# A nanobody against small ribosomal subunit protein bS16c

The nanobody covers a mixed surface on small ribosomal subunit protein bS16c, where strands, loops and a helical region meet. Tyrosines, a leucine and a proline offer nonpolar surface there, among positively charged arginines and lysines.

Target sequence: MLKIRLKRIGRRGMPSYRVVVMRSQTRRDGKAIEDLGFYNPISKQCVINKERIKVRLSQGAQMTETVKYLYEVKA

Starting nanobody: EVKLVESGGGLVQPGGSLRLSCAASGFTDDIFVMGWYRQTPGKQRDLVADIFIDGIARYGDSVKGRFTISRDNTKNTVYLQMNSLKPEDTAVYYCAAKTIYSDYYDYWGQGTQVTVSS

Structure prediction before any mutation:
């Protein structure tokens, strides 16, 4: 199953995230299939590709709650 | 792994106030949501309030307008200010935390009793 989830990329205490497509069994530091955007909760910058997310959802991918929050509330 | 420690519960009269605190320790870098659930005997845990890493909060309908959740990311601590307490708010209150890796709350505190009674 494909997931659309966050992948942490910031240093300790300075969180920053990529929005990625990954298989649900892939380890948290594993390889992403597609990069769909970026979120920095400190600067509040949120840049996500909603059109690509919709395509992946139509292919059976599922958003985690944290991605759904970004998709529905911030972007 | 993350450890959650609650404080601030107790006995209060109707109309009174309490402030709950929950400090997270351990590997806290991946925590995205922190919040509070409550449970009365024989019932499921209900969402009271939670708050995202950026400070946006969600509230259960029965507490909206009376409770305020806040978060201090430098201390990895979440607070619940409970005002205008009612006997119906009597419950065990659990702190919970969700990481970016899960659709559900992975970490739970031991719970703190809040009793609203004359």

All structures here are models, and every statement about binding is a prediction drawn from them, not a measurement. Numbering runs sequentially along each chain and follows no antibody scheme.

In the starting binder's CDR1, D30 lies against target R8, and F32 against target L6, Y39, T66 and Y69. In CDR2, F52 meets target Y69, I53 meets target P41, and D54 makes polar contacts with target Y39, K44, Y69 and K74. In CDR3, I100 rests on target Y17, Y101 on target R28, and D103 pairs with target K3. Each step alters the binder and is compared with the baseline, the best design up to that point.

## Step 1: F32Q/D103F

With F32Q/D103F, predicted affinity is lower, and the starting design remains the baseline. The substitutions remove the CDR1 ring that meets target L6, Y39, T66 and Y69, along with the CDR3 carboxylate paired with target K3. Either loss could matter, but the variant cannot be placed reliably, so its contacts are unknown.

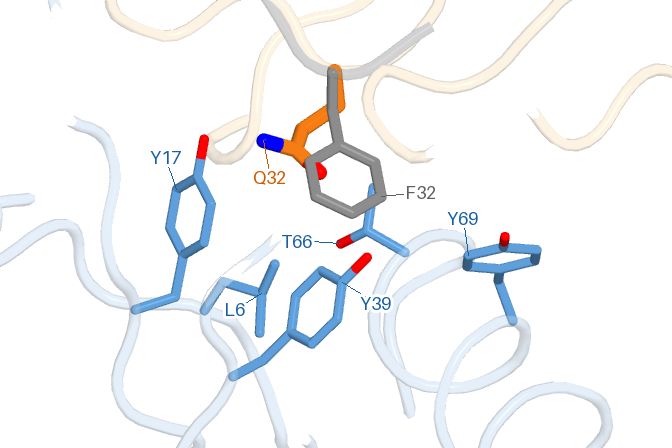
F32Q is overlaid on the baseline pose, with the old side chain gray, the new one orange, and target L6, Y17, Y39, T66 and Y69 blue. Dashes in these pictures mark polar contacts in a single prediction; the description keeps to bonds found in a majority of the models.

## Step 2: I53Q

I53Q in CDR2 leaves predicted affinity essentially unchanged and is not kept. Glutamine preserves the contact with target P41 and adds a hydrogen bond to target Y17. Meanwhile, binder F32 parts from target L6 and Y39, and binder D54 loses its backbone hydrogen bond with target K44. The gain and losses may cancel.

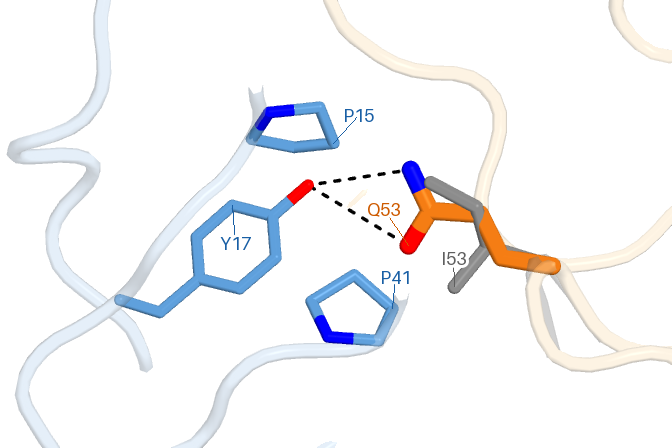
I53Q is shown with target P15, Y17 and P41.

## Step 3: F32S

F32S gives a poorer predicted binder, so the baseline stands. The model finds no dependable position for the variant. Small, polar serine probably cannot cover the surface that phenylalanine spans between target L6 and Y39 on the strands and target T66 and Y69 in the helical region.

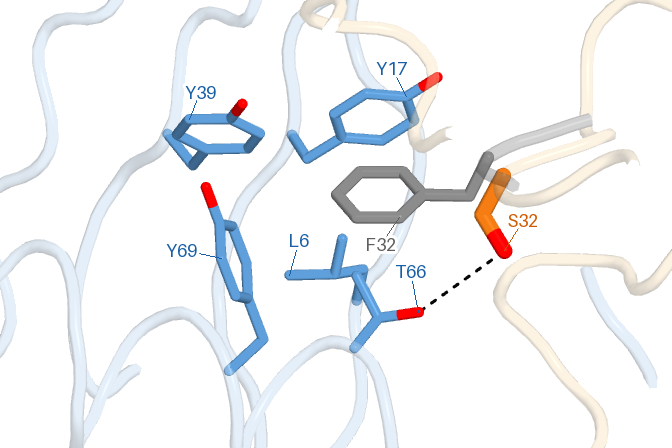
F32S appears among target L6, Y17, Y39, T66 and Y69.

## Step 4: F52N/K98R

With F52N/K98R, the modelled interaction gets stronger, and the pair enters the baseline. In CDR2, F52 lies against target Y69, whereas the smaller N52 only grazes it. In CDR3, lysine's marginal contact with target E65 gives way to a hydrogen bond from arginine, which has more reach and more donor groups, to target T66.

Binder I100 also gains packing and a backbone hydrogen bond with target T66, and binder D54 settles against target K74, while binder F32 leaves target L6 and Y39. This suggests a closer fit to the helical region, although the step does not separate the two substitutions.

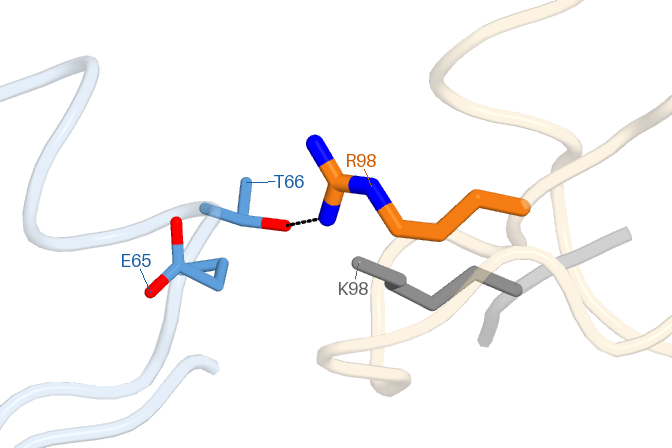
K98R is shown beside target E65 and T66.

## Step 5: D29R/S102D

Predicted affinity is much lower for D29R/S102D, which is discarded. In the baseline, D29 of CDR1 forms a salt bridge with target R28, and S102 of CDR3 skims target E65 and T66. The variant's placement is uncertain, but each substitution could bring like charges together: arginine near target R28, aspartate near target E65.

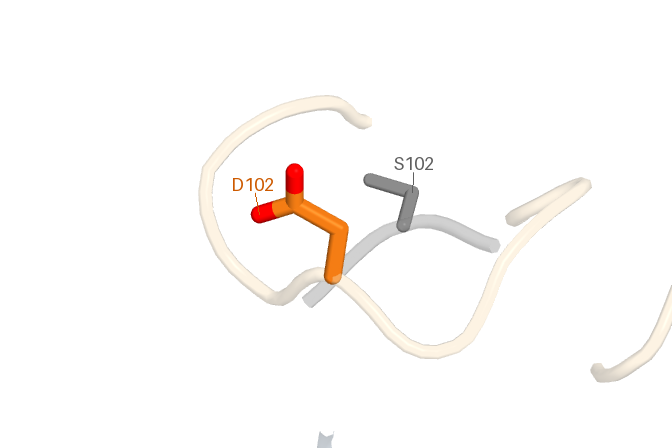
S102D is overlaid on the baseline pose, with no target residue near enough to draw.

## Step 6: D30S

D30S weakens the modelled interaction, and aspartate stays. Binder D30 forms a salt bridge with target R8 and a hydrogen bond with target Y17. Serine engages that tyrosine through packing and hydrogen bonds but has no charge to offer the arginine. Binder D29 switches from target R28 to target R8, and CDR3 gains contacts with target L6 and Y39. These adjustments apparently fail to make up for the missing carboxylate.

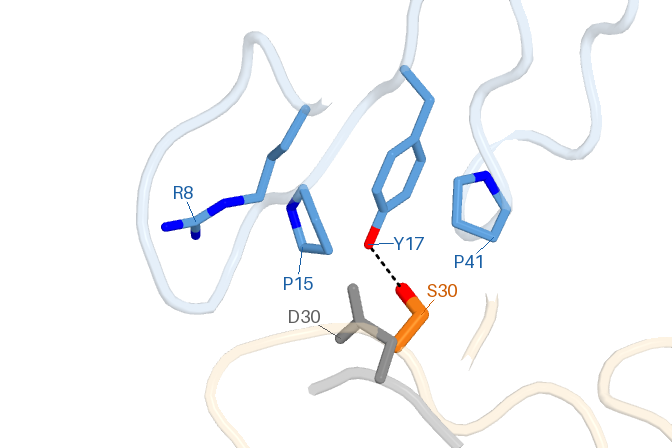
D30S is shown with target R8, P15, Y17 and P41.

## Step 7: F32T/R98H

The F32T/R98H variant is a far poorer predicted binder and is set aside. Threonine lacks the ring that lies against target T66 and Y69, and histidine, shorter than arginine and mostly neutral, may not sustain the hydrogen bond to target T66. Without a trustworthy model of the complex, both explanations remain tentative.

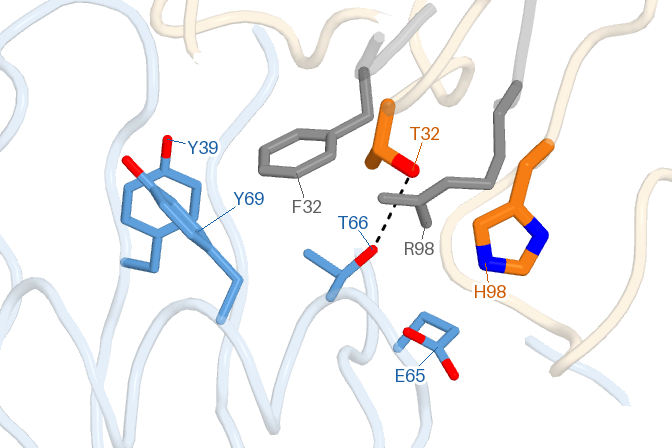
F32T/R98H appears with target Y39, E65, T66 and Y69.

## Step 8: D29Y/R98N

After D29Y/R98N the modelled interaction gets much weaker, leaving the baseline unchanged. Tyrosine cannot reproduce the salt bridge from binder D29 to target R28, and asparagine may be too short to reach target T66 as arginine does. The new contacts cannot be read with confidence, nor the loss assigned to one substitution.

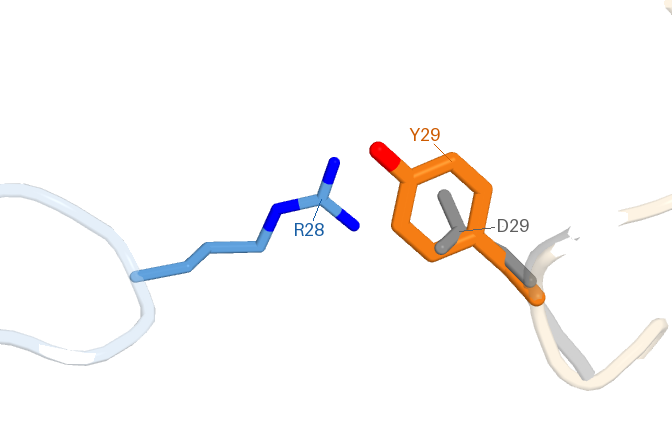
D29Y is overlaid on the baseline pose beside target R28.

## Step 9: D29W/D30L

D29W/D30L lowers predicted affinity sharply and is dropped. The two CDR1 aspartates pair with target R28 and R8, respectively, and binder D30 also hydrogen-bonds to target Y17. No reliable arrangement emerges for the variant. Hydrophobic side chains presumably make poor replacements for acids that face a basic patch.

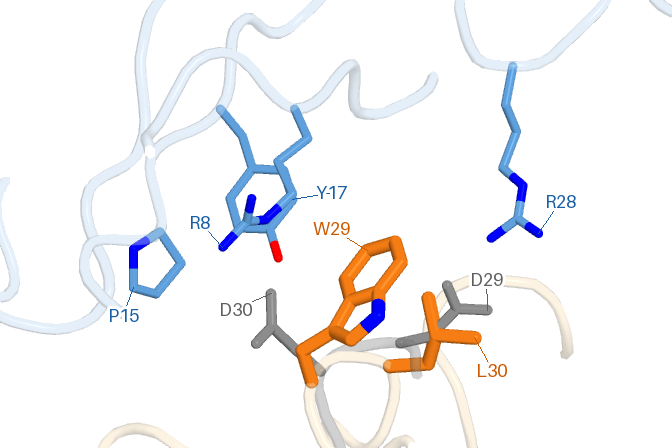
D29W/D30L is overlaid on the baseline pose with target R8, P15, Y17 and R28.

## Step 10: T99Q/S102K

T99Q/S102K yields a much poorer predicted binder, and neither substitution is retained. Both CDR3 positions are peripheral in the baseline: T99 brushes target T66, and S102 target E65 and T66. Such faint contacts do not explain the result, and the variant's pose is unresolved. Longer side chains might crowd the interface or reshape the loop.

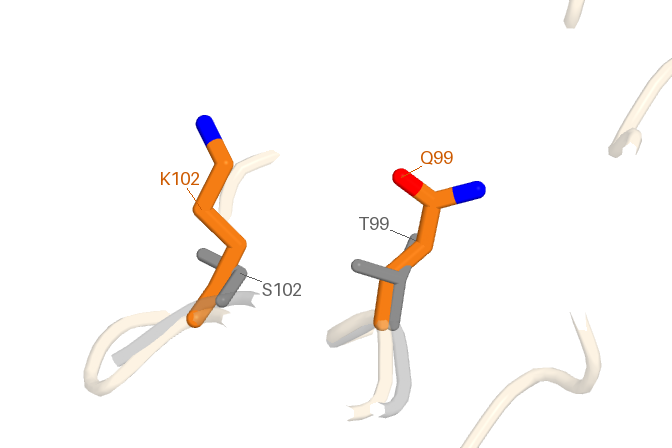
T99Q/S102K is overlaid on the baseline pose, with no target residue close enough to show.

## Step 11: V33T/N52F

For V33T/N52F, predicted affinity is lower, so the baseline holds. Binder position 33 makes no lasting target contact with either side chain. The restored F52 lies against target Y69 again, and binder F32 regains target L6 and Y39. However, binder R98 loses its hydrogen bond to target T66, D54 its packing with target K74, and I100 its contact with target L6. This partial reversal of step 4 suggests that position 52 affects how the binder sits, though V33T may contribute.

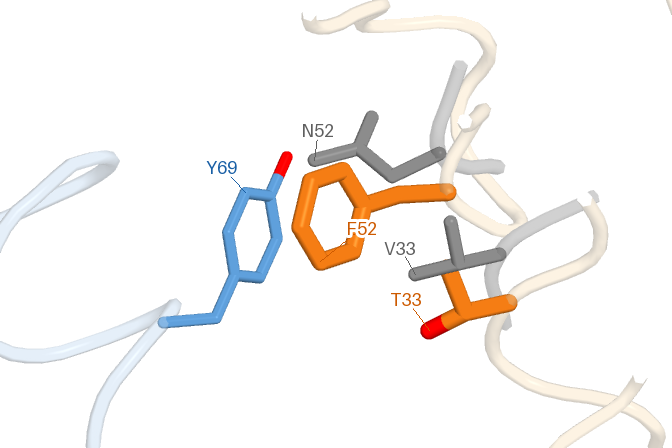
V33T/N52F is shown with target Y69.

## Step 12: N52L

The modelled interaction gets weaker with N52L, and asparagine is retained. Leucine makes fuller contact with target Y69, but binder F32 shifts from that tyrosine to target L6, Y17 and Y39. Binder D54 loses both its hydrogen bond to target Y69 and its packing with target K74. As in step 11, a hydrophobic residue at position 52 seems to gain its own contact at its neighbours' expense.

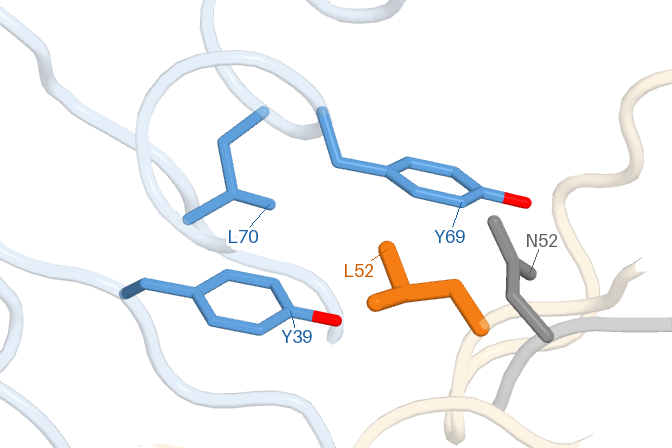
N52L appears beside target Y39, Y69 and L70.

## Step 13: N52S/Y101A

N52S/Y101A has far lower predicted affinity and is not adopted. Serine replaces an asparagine that scarcely reaches target Y69, while alanine removes the CDR3 ring resting on target R28. Aromatic rings suit the flat, charged end of arginine, so that loss is a plausible cause. The variant has no well-defined pose, however, and N52S could share responsibility.

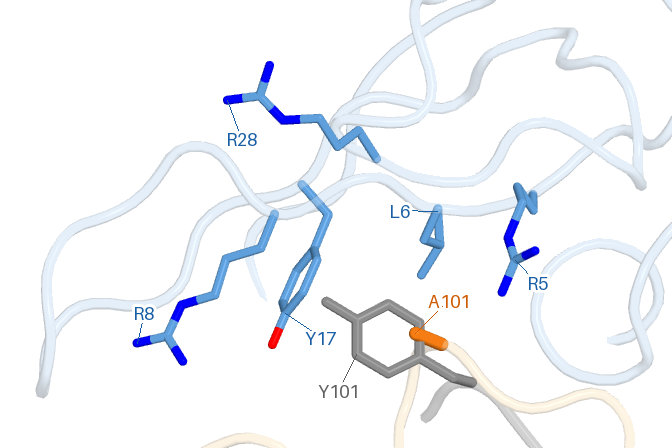
Y101A is shown with target R5, L6, R8, Y17 and R28.

## Step 14: I100V

I100V is a comparable predicted binder, and the baseline keeps isoleucine. Valine, one carbon smaller, still meets target L6 and Y17 and preserves the backbone hydrogen bond with target T66, giving up only the packing against that threonine. This CDR3 position appears to tolerate a slightly smaller branched side chain.

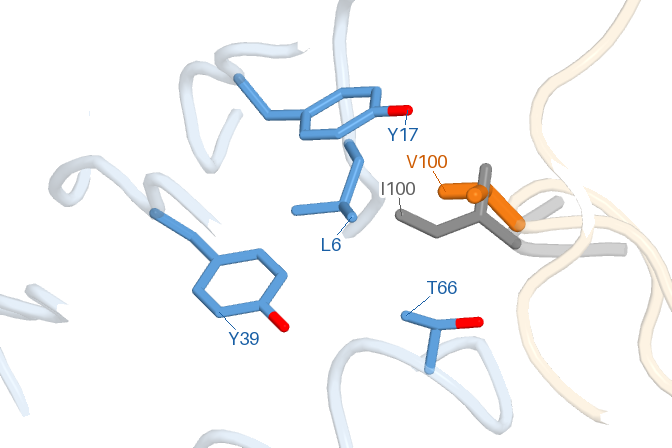
I100V appears among target L6, Y17, Y39 and T66.

## Step 15: I56K

I56K makes the modelled interaction much weaker and is rejected. The CDR2 isoleucine has only glancing contact with target Y69, too little to explain so large a change, and the variant cannot be positioned with confidence. An added positive charge may be unwelcome against this largely basic surface.

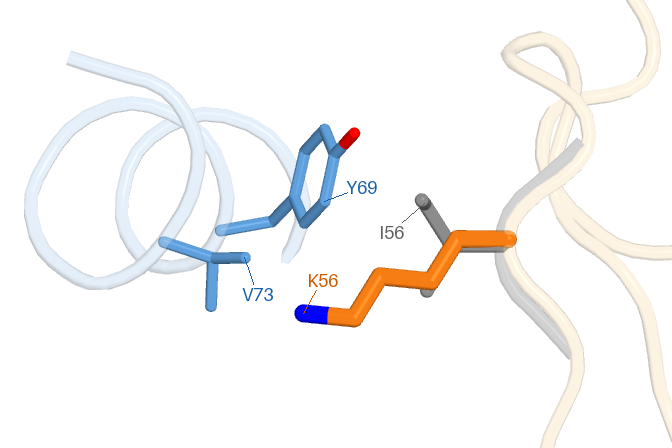
I56K is overlaid on the baseline pose near target Y69 and V73.

## Step 16: I31L

With I31L, predicted affinity is higher, and the variant becomes the baseline. Neither isoleucine nor leucine touches the target consistently, so the effect appears indirect. Nearby in CDR1, F27 comes to rest on target R12, and D29 trades its salt bridge with target R28 for a salt bridge and packing with target R8. Moving the side chain's branch point away from the backbone may let the loop adopt a better-fitting shape.

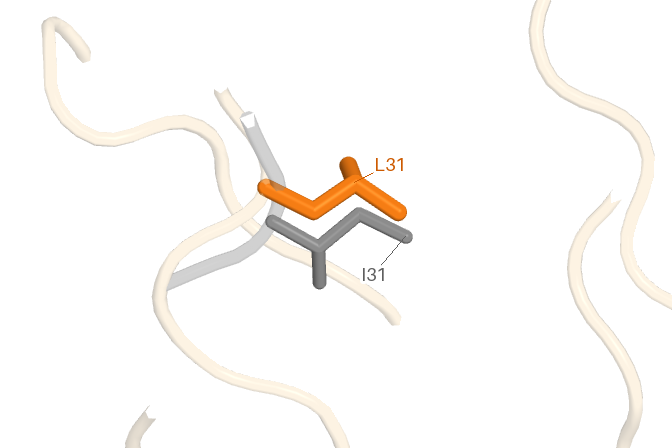
I31L is shown without target residues, as none lies near enough to draw.

## Step 17: F27Y/Y101V

F27Y/Y101V is a far poorer predicted binder, so both original residues stay. Binder F27 lies against target R12, whereas Y27 hydrogen-bonds to target R8. Binder Y101 lies against target Y17 and R28, whereas V101 merely grazes target R5 and L6. Binder F32 also loses target Y39. Lost aromatic contact at position 101 would fit step 13, but neither step tests it alone.

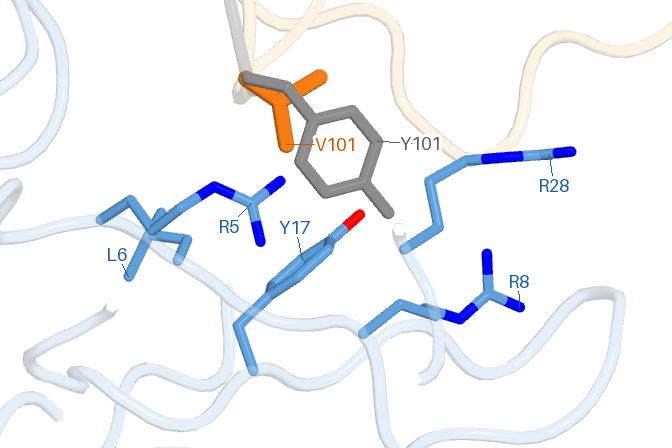
Y101V is shown with target R5, L6, R8, Y17 and R28.

## Step 18: D29N

Predicted affinity is much lower with D29N, and the baseline is unchanged. Binder D29 forms a salt bridge with target R8, lies against target R8 and R12, and hydrogen-bonds to the backbone of target G13. Asparagine makes only faint contact with target R8, G13, P15 and Y17. Packing is also lost between binder F27 and target R12, and between binder D54 and target K74. Since aspartate and asparagine are nearly the same size, the charged carboxylate is probably what matters.

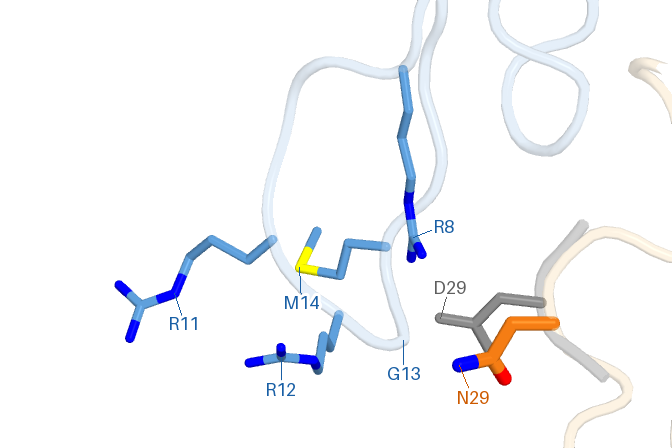
D29N appears with target R8, R11, R12, G13 and M14.

## The resulting design

The best design carries I31L/F52N/K98R. It is a far better predicted binder than the starting nanobody, and its interface is modelled with moderate confidence.

Final nanobody: EVKLVESGGGLVQPGGSLRLSCAASGFTDDLFVMGWYRQTPGKQRDLVADINIDGIARYGDSVKGRFTISRDNTKNTVYLQMNSLKPEDTAVYYCAARTIYSDYYDYWGQGTQVTVSS

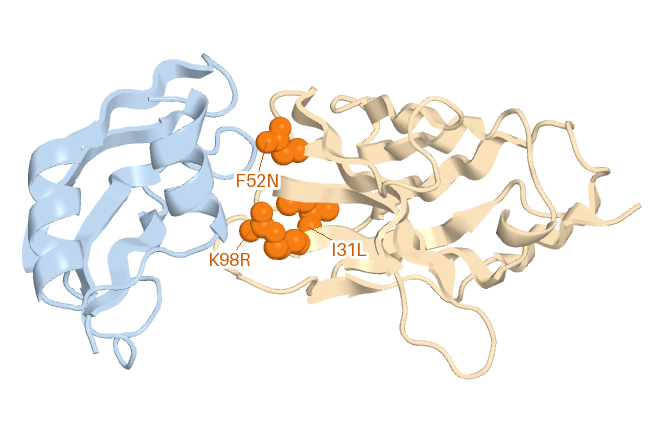
The whole final complex is shown with the target pale blue, the binder pale orange, and the side chains of I31L/F52N/K98R as orange spheres.

## What this target wants from a binder

The predictions favor acids facing the target's basic residues. The clearest cases are binder D29 and D30, which both pair with target R8 and have each been replaced alone at a predicted cost. Binder D54 and D103 pair with target K74 and K3, respectively, though their individual contributions are untested.

They also favor aromatic and branched side chains around these charges. Binder F32 covers target Y39, T66 and Y69, and either isoleucine or valine at position 100 meets target L6 and Y17. Binder F27 and Y101 lay rings against target R12 and R28, respectively, although only paired substitutions test them.

Near the target's helical region, the favored binder combination is a small, polar N52 with R98, which hydrogen-bonds to target T66. Leucine is preferred to isoleucine at binder position 31, despite making no steady contact itself.

The predictions argue against neutralizing the CDR1 acids, replacing binder F32 with a polar residue, placing a bulky hydrophobic residue at position 52, or putting lysine at position 56. On this surface, a new contact is best judged together with what it does to the contacts around it.